User: What is the target, and where does the binder sit?

Reply: The target is histamine N-methyltransferase. A 68-residue minibinder pairs a strand with one of its strands and covers neighbouring helix and loop residues. Every structure and effect described here is computed, not measured.

User: The target sequence is: MEKKEFQKWDFIHMIQMLYYVKDIPATLKFFHSLLAINAKMLIILVSGISGWNKLWKKYGSRLPQDDLCQYVTSSDLTQMLDKLGIKYECYDLLSTMDISDCFIDGNENGELLCDFLTETCNFNTTAPPDLKAEIMKDLQESEFSVKKEGKVLFNNSLSFIVVEA

The starting binder is: GLEELTKEQKKQAIELLLEMYKGSRGPVVIASDVEKKDNKIILKLVQFEYDRKTGEFKITKREEKELN

Predicted starting complex, target first:
Amino acid sequence: MEKKEFQKWDFIHMIQMLYYVKDIPATLKFFHSLLAINAKMLIILVSGISGWNKLWKKYGSRLPQDDLCQYVTSSDLTQMLDKLGIKYECYDLLSTMDISDCFIDGNENGELLCDFLTETCNFNTTAPPDLKAEIMKDLQESEFSVKKEGKVLFNNSLSFIVVEA
Amino acid sequence: GLEELTKEQKKQAIELLLEMYKGSRGPVVIASDVEKKDNKIILKLVQFEYDRKTGEFKITKREEKELN
């Protein structure tokens, strides 16, 4: 316990950064304690309803591991906030990303999109064939994307979490 | 707090916040405080930068500006 009174803040922003923090519950607790009376903390990250959450949960252990980044979504964060007894409201911003080019052989944009989706350099040439086949099939499934007008629209939704003091 | 600001004051605050984000090089948390003093409105901003080696945040930038 600090013997000095800490500065309190009216507004705190955590924008797309919690993926890179080792101890997320400790970070949430610390910054929550810095909120002034009636203050708010805004957290923005990948939504638990997104295709990202489904990719990470199903394939995360079979894809290259980056020790600088962890797979966390709003569904994980709300569980942490609940456990900490911190009040919040969670809002989804529905968003899609056109990934149709991923399914066109030899398409350079599609190759980059596959690398982006899997966080794997040169995914199309380096991934085990079975893993590639599974992921490419799933990306077209309704859990991951919406098919509309000949396009495959990946669920790229974000969550806005407003934390109360 | 922030809800007491005029539209012009909110615009000034947002612009300063965006400038702070543009200069950041890693995971940051930004905190702000609006203080009324002697009929003046003072915006304070601090940037907390994450140190992966220690697992701690440290203040790396501070800005203070009178809003008009």
């Amino acid at each position: 316990m600090e013997k000095k009174e800490f500065q309190k803040w009216d507004f705190i922003h955590m924008i797309q950064m919690l993926y890179y923090v080792k101890d997320i519950p400790a970070t949430l607790k610390f910054f929550h304690s810095l909120l002034a009376i009636n203050a708010k903390m805004l957290i923005i990250l990948v939504s638990g309803i997104s295709g990202w959450n489904k990719l990470w949960k199903k394939y995360g252990s079979r894809l290259p591991q980056d020790d600088l980044c962890q797979y966390v979504t709003s569904s994980d964060l709300t569980q942490m906030l609940d456990k900490l007894g911190i009040k919040y409201e969670c809002y989804d911003l529905l968003s899609t990303m056109d990934i149709s080019d991923c399914f066109i052989d030899g398409n350079e944009n599609g190759e980059l999109l596959c690398d982006f989706l899997t966080e794997t350099c040169n995914f199309n040439t380096t991934a085990p064939p079975d893993l590639k086949a599974e992921i490419m099939k799933d990306l077209q499934e309704s859990e991951f994307s919406v098919k509309k007008e000949g396009k495959v629209l990946f669920n790229n939704s974000l969550s806005f979490i407003v934390v109360e003091a | 707090g922030l809800e007491e600001l005029t539209k012009e004051q909110k615009k000034q605050a947002i612009e300063l916040l965006l400038e702070m984000y543009k200069g950041s090089r890693g995971p940051v948390v930004i905190a702000s405080d609006v203080e009324k003093k002697d009929n003046k409105i003072i915006l304070k901003l601090v940037q907390f930068e994450y140190d992966r080696k220690t697992g701690e945040f440290k203040i790396t930038k501070r800005e203070e500006k009178e809003l008009n």

Indicate whether mutating binder aspartate 33 to lysine raises, lowers, or preserves binding.

Reply: Asp33, on the binder's first strand, touches target Trp9 near the like-charged Asp10. The mutation raises predicted binding and gives the new incumbent, the design that further steps build on. Lys33 touches target Gln7 and Trp9, and probably helps by removing the repulsion.

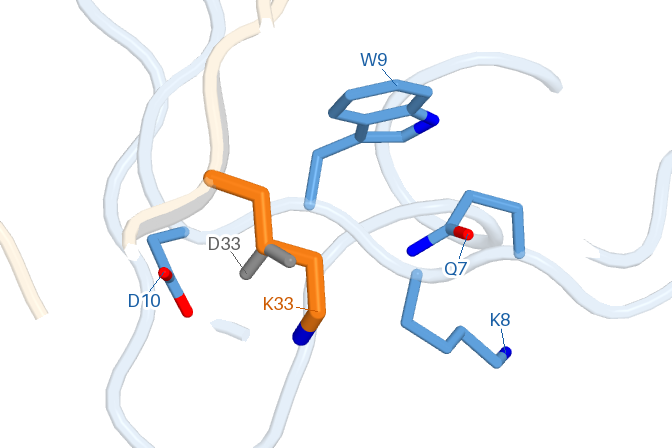
Aspartate 33 to lysine, old side chain gray and new orange, with target Gln7, Trp9 and Asp10 in blue. Throughout, dashed lines are the polar contacts of just the one model drawn; the discussion ignores those that don't recur across predictions.

User: Predict which way valine 28 to serine shifts affinity.

Reply: Val28, on the same strand, only grazes target Met17. Predicted affinity is about unchanged, so the incumbent stays. Ser28 grazes target His13 and Met17, suggesting a peripheral position.

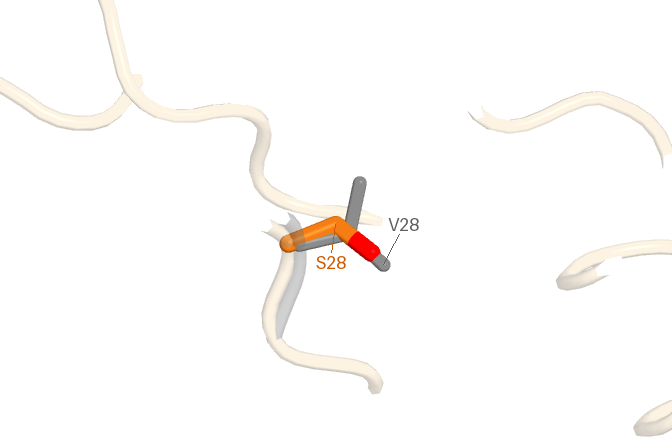
Valine 28 to serine, with no target residue near enough to draw.

User: Is the variant with leucine 17 to isoleucine, isoleucine 30 to valine and serine 32 to methionine predicted to bind better?

Reply: Helical Leu17 touches target His13. Ile30 pairs backbones with target His13, and Ser32 with target Asp10 and Phe11. The variant is predicted comparable and is not kept. The pairing persists, and Met32 adds contact with target Phe11 without evident net benefit.

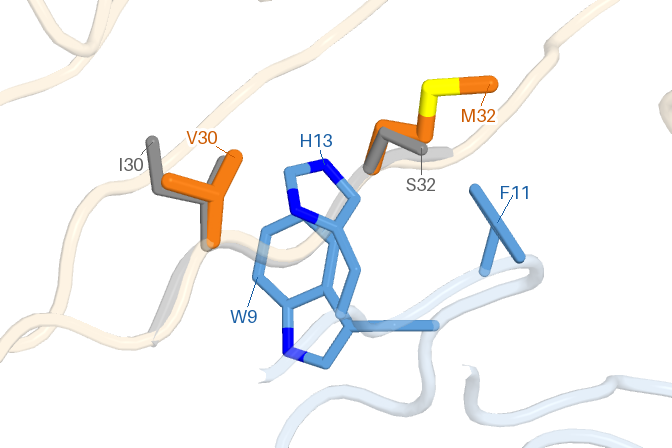
Serine 32 to methionine and isoleucine 30 to valine, with target Phe11 and His13.

User: Would leucine 2 to phenylalanine, alanine 31 to arginine and arginine 62 to glutamate be a gain or a loss?

Reply: Loop residue Leu2 touches target Phe11, first-strand Ala31 meets target Trp9, and third-strand Arg62 forms a salt bridge with target Glu2. A large predicted loss; the incumbent stays. Phe2 and Glu62 lose those partners. Arg31 bridges to target Glu5 but puts bulk and charge among target Trp9, Ile12, Phe31 and Leu34, plausibly a poor fit.

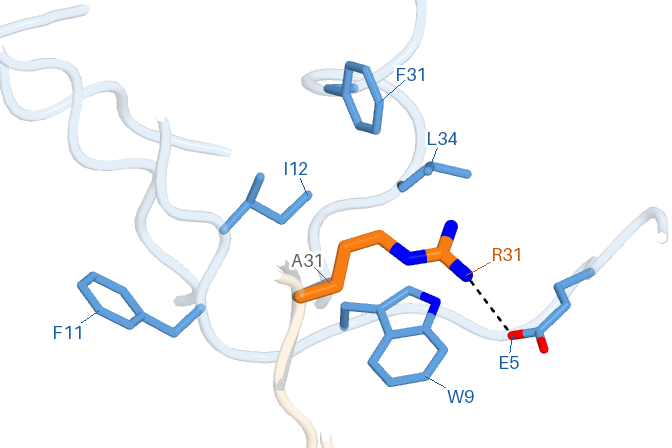
Alanine 31 to arginine, with target Glu5, Trp9, Ile12, Phe31 and Leu34.

User: Do lysine 10 to phenylalanine, isoleucine 30 to valine and serine 32 to methionine favour binding or disfavour it?

Reply: Helical Lys10 has no steady target contact, while Ile30 and Ser32 pair with the target strand. The set favours predicted binding and is kept. Met32 lies against target Phe11, and binder Tyr21 gains a hydrogen bond to target His13's backbone. Phe10 makes no steady contact, so its role is unclear.

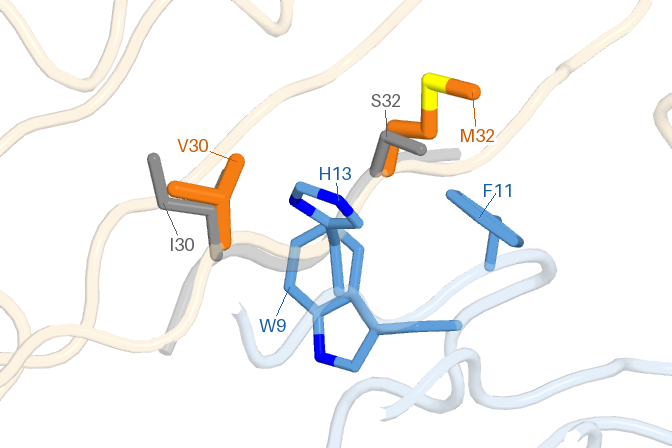
Serine 32 to methionine and isoleucine 30 to valine, with target Trp9, Phe11 and His13.

User: Do leucine 17 to proline, lysine 33 to arginine and lysine 44 to histidine raise, lower, or preserve binding?

Reply: Leu17 touches target Phe11 and His13. Lys33 rests on target Trp9, which second-strand Lys44 only brushes. They lower predicted binding and are dropped. Pro17 loses target Phe11 and may distort its helix; the other two keep their contacts.

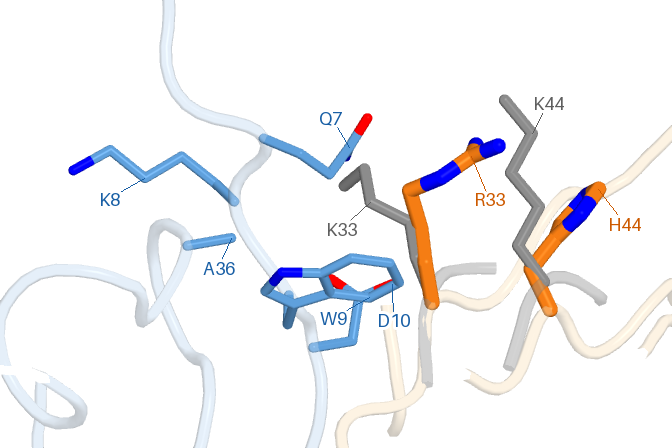
Lysine 33 to arginine and lysine 44 to histidine, with target Trp9 and Asp10.

User: Which way do methionine 32 to aspartate, lysine 33 to glutamate and tyrosine 50 to phenylalanine shift affinity?

Reply: Met32 touches target Phe11, Lys33 touches target Trp9, and second-strand Tyr50 hydrogen-bonds to target Lys22's backbone. Sharply downward, by prediction; the incumbent stays. Asp32 and Glu33 hydrogen-bond to target His13 and Gln7 respectively, but Phe50 loses its bond, and the added acids may repel target Asp10.

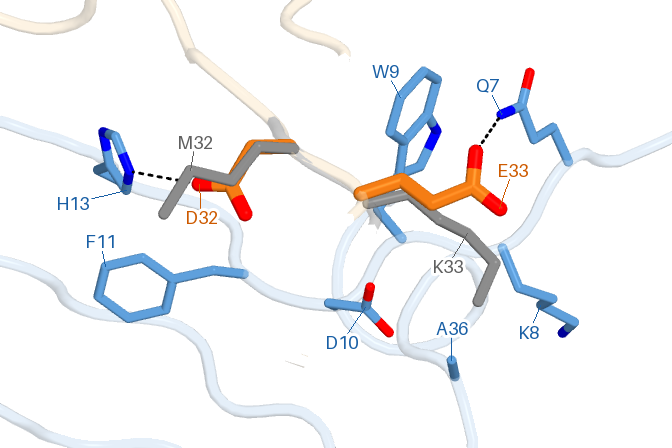
Methionine 32 to aspartate and lysine 33 to glutamate, with target Gln7, Asp10 and His13.

User: Is the variant with glutamate 4 to isoleucine, leucine 17 to threonine and lysine 33 to proline the better binder?

Reply: Loop residue Glu4 has no steady target partner, Leu17 meets target Phe11 and His13, and Lys33 meets target Trp9. No, it is predicted far worse and dropped. Thr17 loses target Phe11. Pro33 keeps its contact but may strain the pairing strand.

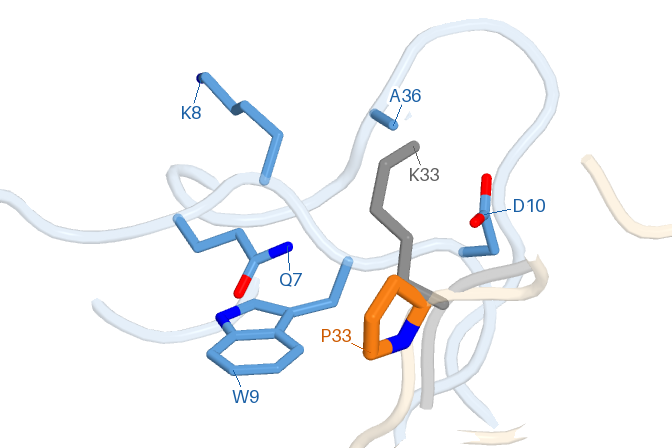
Lysine 33 to proline, with target Trp9 and Asp10.

User: Would valine 29 to isoleucine, alanine 31 to leucine and glutamate 56 to aspartate be a gain or a loss?

Reply: First-strand Val29 nestles against target Met14, Met17 and Phe31, and Ala31 against target Trp9 and Ile12. Third-strand Glu56 has no steady contact. A predicted loss, so the incumbent stays. Leu31 reaches target Phe31, but binder Tyr21 loses target Ile15, hinting that extra bulk disturbs the fit.

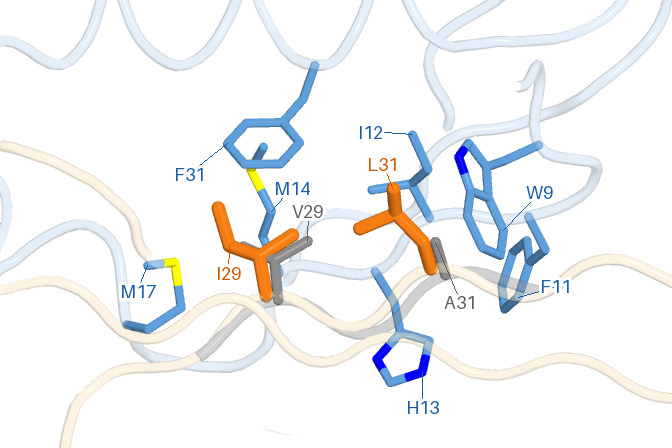
Valine 29 to isoleucine and alanine 31 to leucine, with target Trp9, Met14 and Phe31.

User: Do tyrosine 21 to glutamate, alanine 31 to arginine and glutamate 35 to aspartate favour binding or disfavour it?

Reply: Helical Tyr21 hydrogen-bonds to target His13 and touches target Ile15. Ala31 meets target Trp9 and Ile12, while first-strand Glu35 has no steady contact. They strongly disfavour predicted binding and are dropped. Glu21 loses the hydrogen bonds, Arg31 loses target Ile12, and the binder shifts, perhaps to accommodate the arginine.

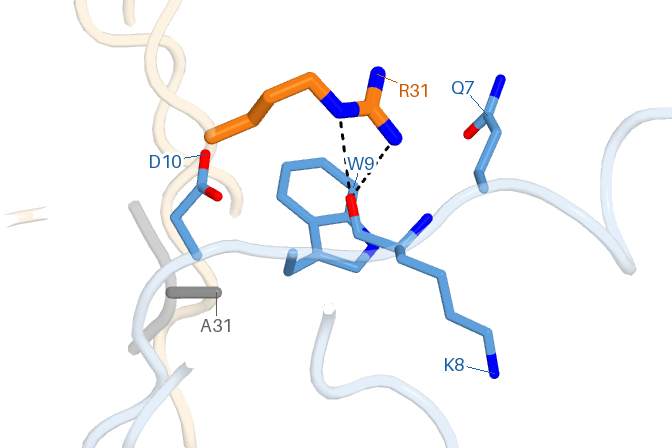
Alanine 31 to arginine, the old binder overlaid on the new pose, with target Trp9 and Asp10.

User: Indicate whether leucine 2 to lysine, glutamate 35 to glutamine and phenylalanine 48 to tyrosine raise, lower, or preserve binding.

Reply: Leu2 touches target Phe11, Glu35 lacks a steady partner, and second-strand Phe48 covers target Phe31 and Leu34. They lower predicted binding; the incumbent stays. Tyr48 adds a hydrogen bond to target Trp9, but Lys2 gives up a hydrophobic contact, which may cost more.

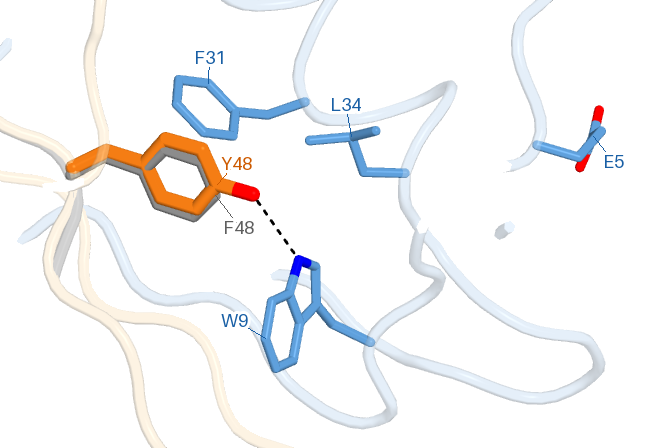
Phenylalanine 48 to tyrosine, with target Trp9, Phe31 and Leu34.

User: Predict how valine 34 to alanine, phenylalanine 48 to aspartate and glutamate 56 to aspartate shift affinity.

Reply: Val34's backbone bonds to target Asp10, Phe48 covers target Phe31 and Leu34, and Glu56 lacks a steady partner. Neither direction; predicted affinity is similar and the incumbent stays. Ala34 keeps the backbone bond, while Asp48 retains only target Phe31. The contacts don't explain why charge is tolerated there.

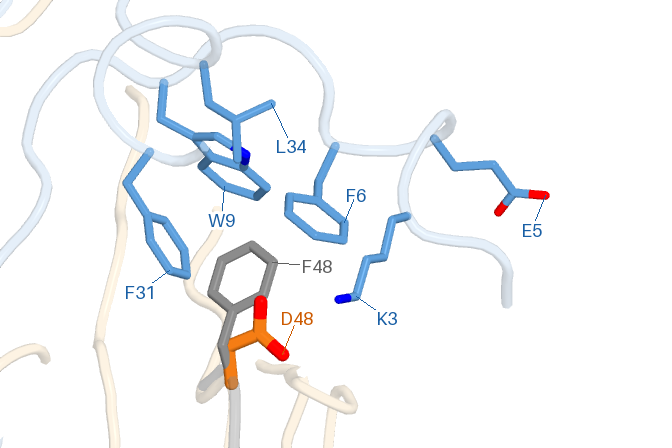
Phenylalanine 48 to aspartate, with target Trp9, Phe31 and Leu34.

User: Is the methionine 32 to tyrosine variant the better binder?

Reply: Met32 pairs with the target strand and leans on its Phe11. No, predicted worse, so methionine stays. Tyr32 also reaches target His13 and may crowd binder Tyr21, which loses target Ile15 and its bond to target His13's backbone.

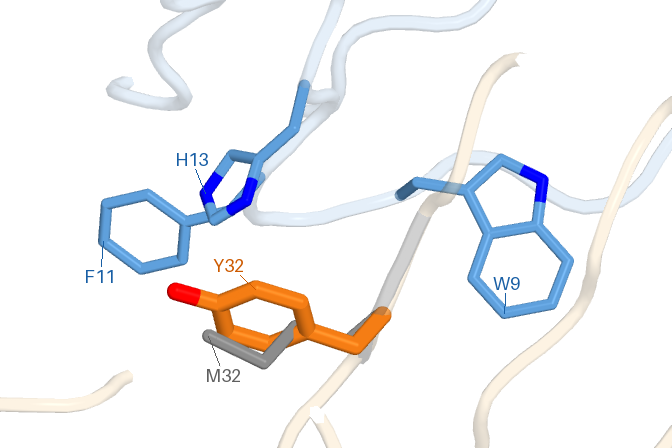
Methionine 32 to tyrosine, with target Phe11 and His13.

User: Would valine 46 to leucine be a gain or a loss?

Reply: Second-strand Val46 touches target Trp9. A predicted loss, so valine stays. Leu46 keeps that contact, but binder Tyr21's bond to target His13's backbone disappears. Beta-branched valine may simply suit the strand better.

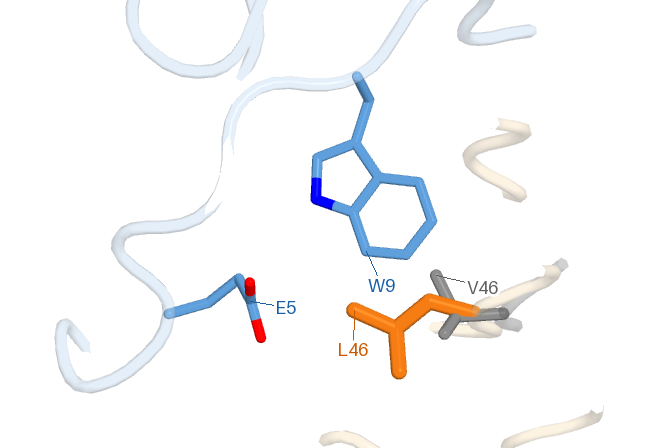
Valine 46 to leucine, with target Glu5 and Trp9.

User: Do leucine 17 to isoleucine, valine 28 to serine and phenylalanine 48 to tyrosine favour binding or disfavour it?

Reply: Leu17 touches target Phe11 and His13, Val28 grazes target Met17, and Phe48 covers target Phe31 and Leu34. They favour predicted binding and are kept. Those contacts persist, Tyr48 hydrogen-bonds to target Trp9, and binder Ile14 reaches target Phe11. The new bond may help when binder Leu2 is retained, though no step isolates it.

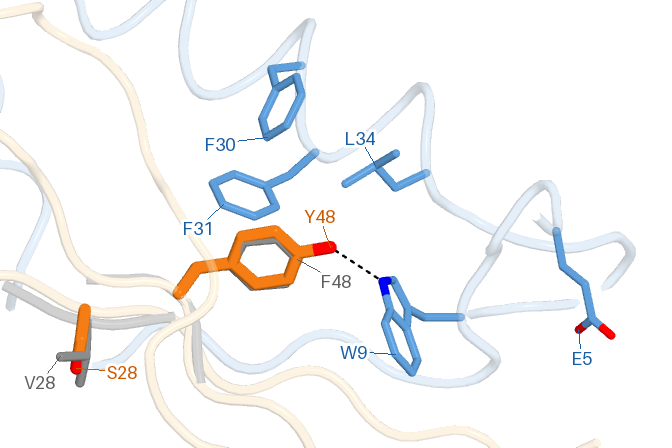
Phenylalanine 48 to tyrosine and valine 28 to serine, with target Trp9, Phe31 and Leu34.

User: Do valine 29 to isoleucine, alanine 31 to valine and methionine 32 to leucine raise, lower, or preserve binding?

Reply: Val29 meets target Met14, Met17 and Phe31, Ala31 meets target Trp9, and Met32 meets target Phe11. They lower predicted binding and are dropped. Val31 adds target Ile12 and Phe31, but binder Tyr48 loses target Leu34 and its hydrogen bond, again suggesting crowding.

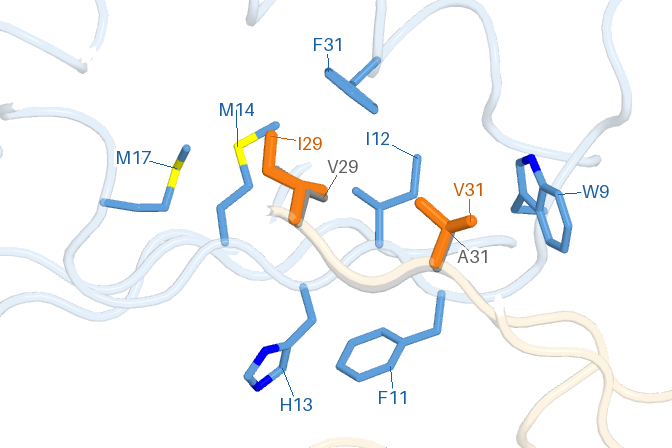
Valine 29 to isoleucine and alanine 31 to valine, with target Trp9, Ile12 and Phe31.

User: Which design is best overall?

Reply: The last incumbent, predicted to bind far better than the start. It carries Phe10, Ile17, Ser28, Val30, Met32, Lys33 and Tyr48: GLEELTKEQFKQAIELILEMYKGSRGPSVVAMKVEKKDNKIILKLVQYEYDRKTGEFKITKREEKELN

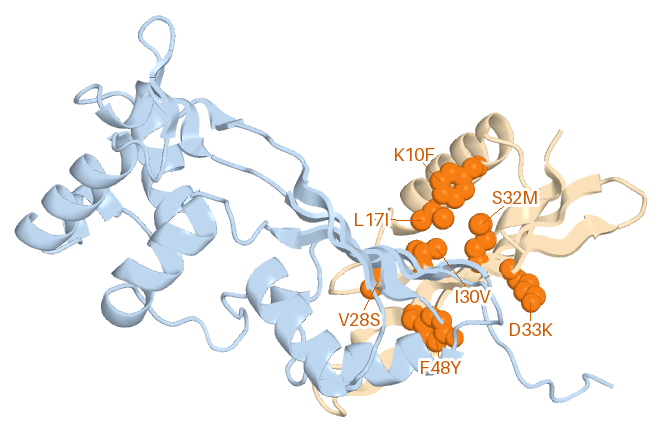
The final complex, target pale blue and binder pale orange, with mutated side chains as orange spheres.

User: What does this target want from a binder?

Reply: The predictions favour a binder strand whose backbone at 30, 32 and 34 bonds to target Asp10, Phe11 and His13, with lysine instead of an acid at 33. Hydrophobic binder residues at 2, 10, 14, 17 and 32 surround target Phe11. Binder Val29 and Phe57 cover target Met17 and Phe31, while compact Ala31 and Val46 meet target Trp9. Binder tyrosines at 21, 48 and 50 combine packing with hydrogen bonds, although 48 tolerates aspartate in one combination.

The predictions disfavour tyrosine at 32 and leucine at 46. On the evidence of combined mutations only, they also disfavour enlarging 29 or 31, proline at 17 or 33, and charge at 2 or 21.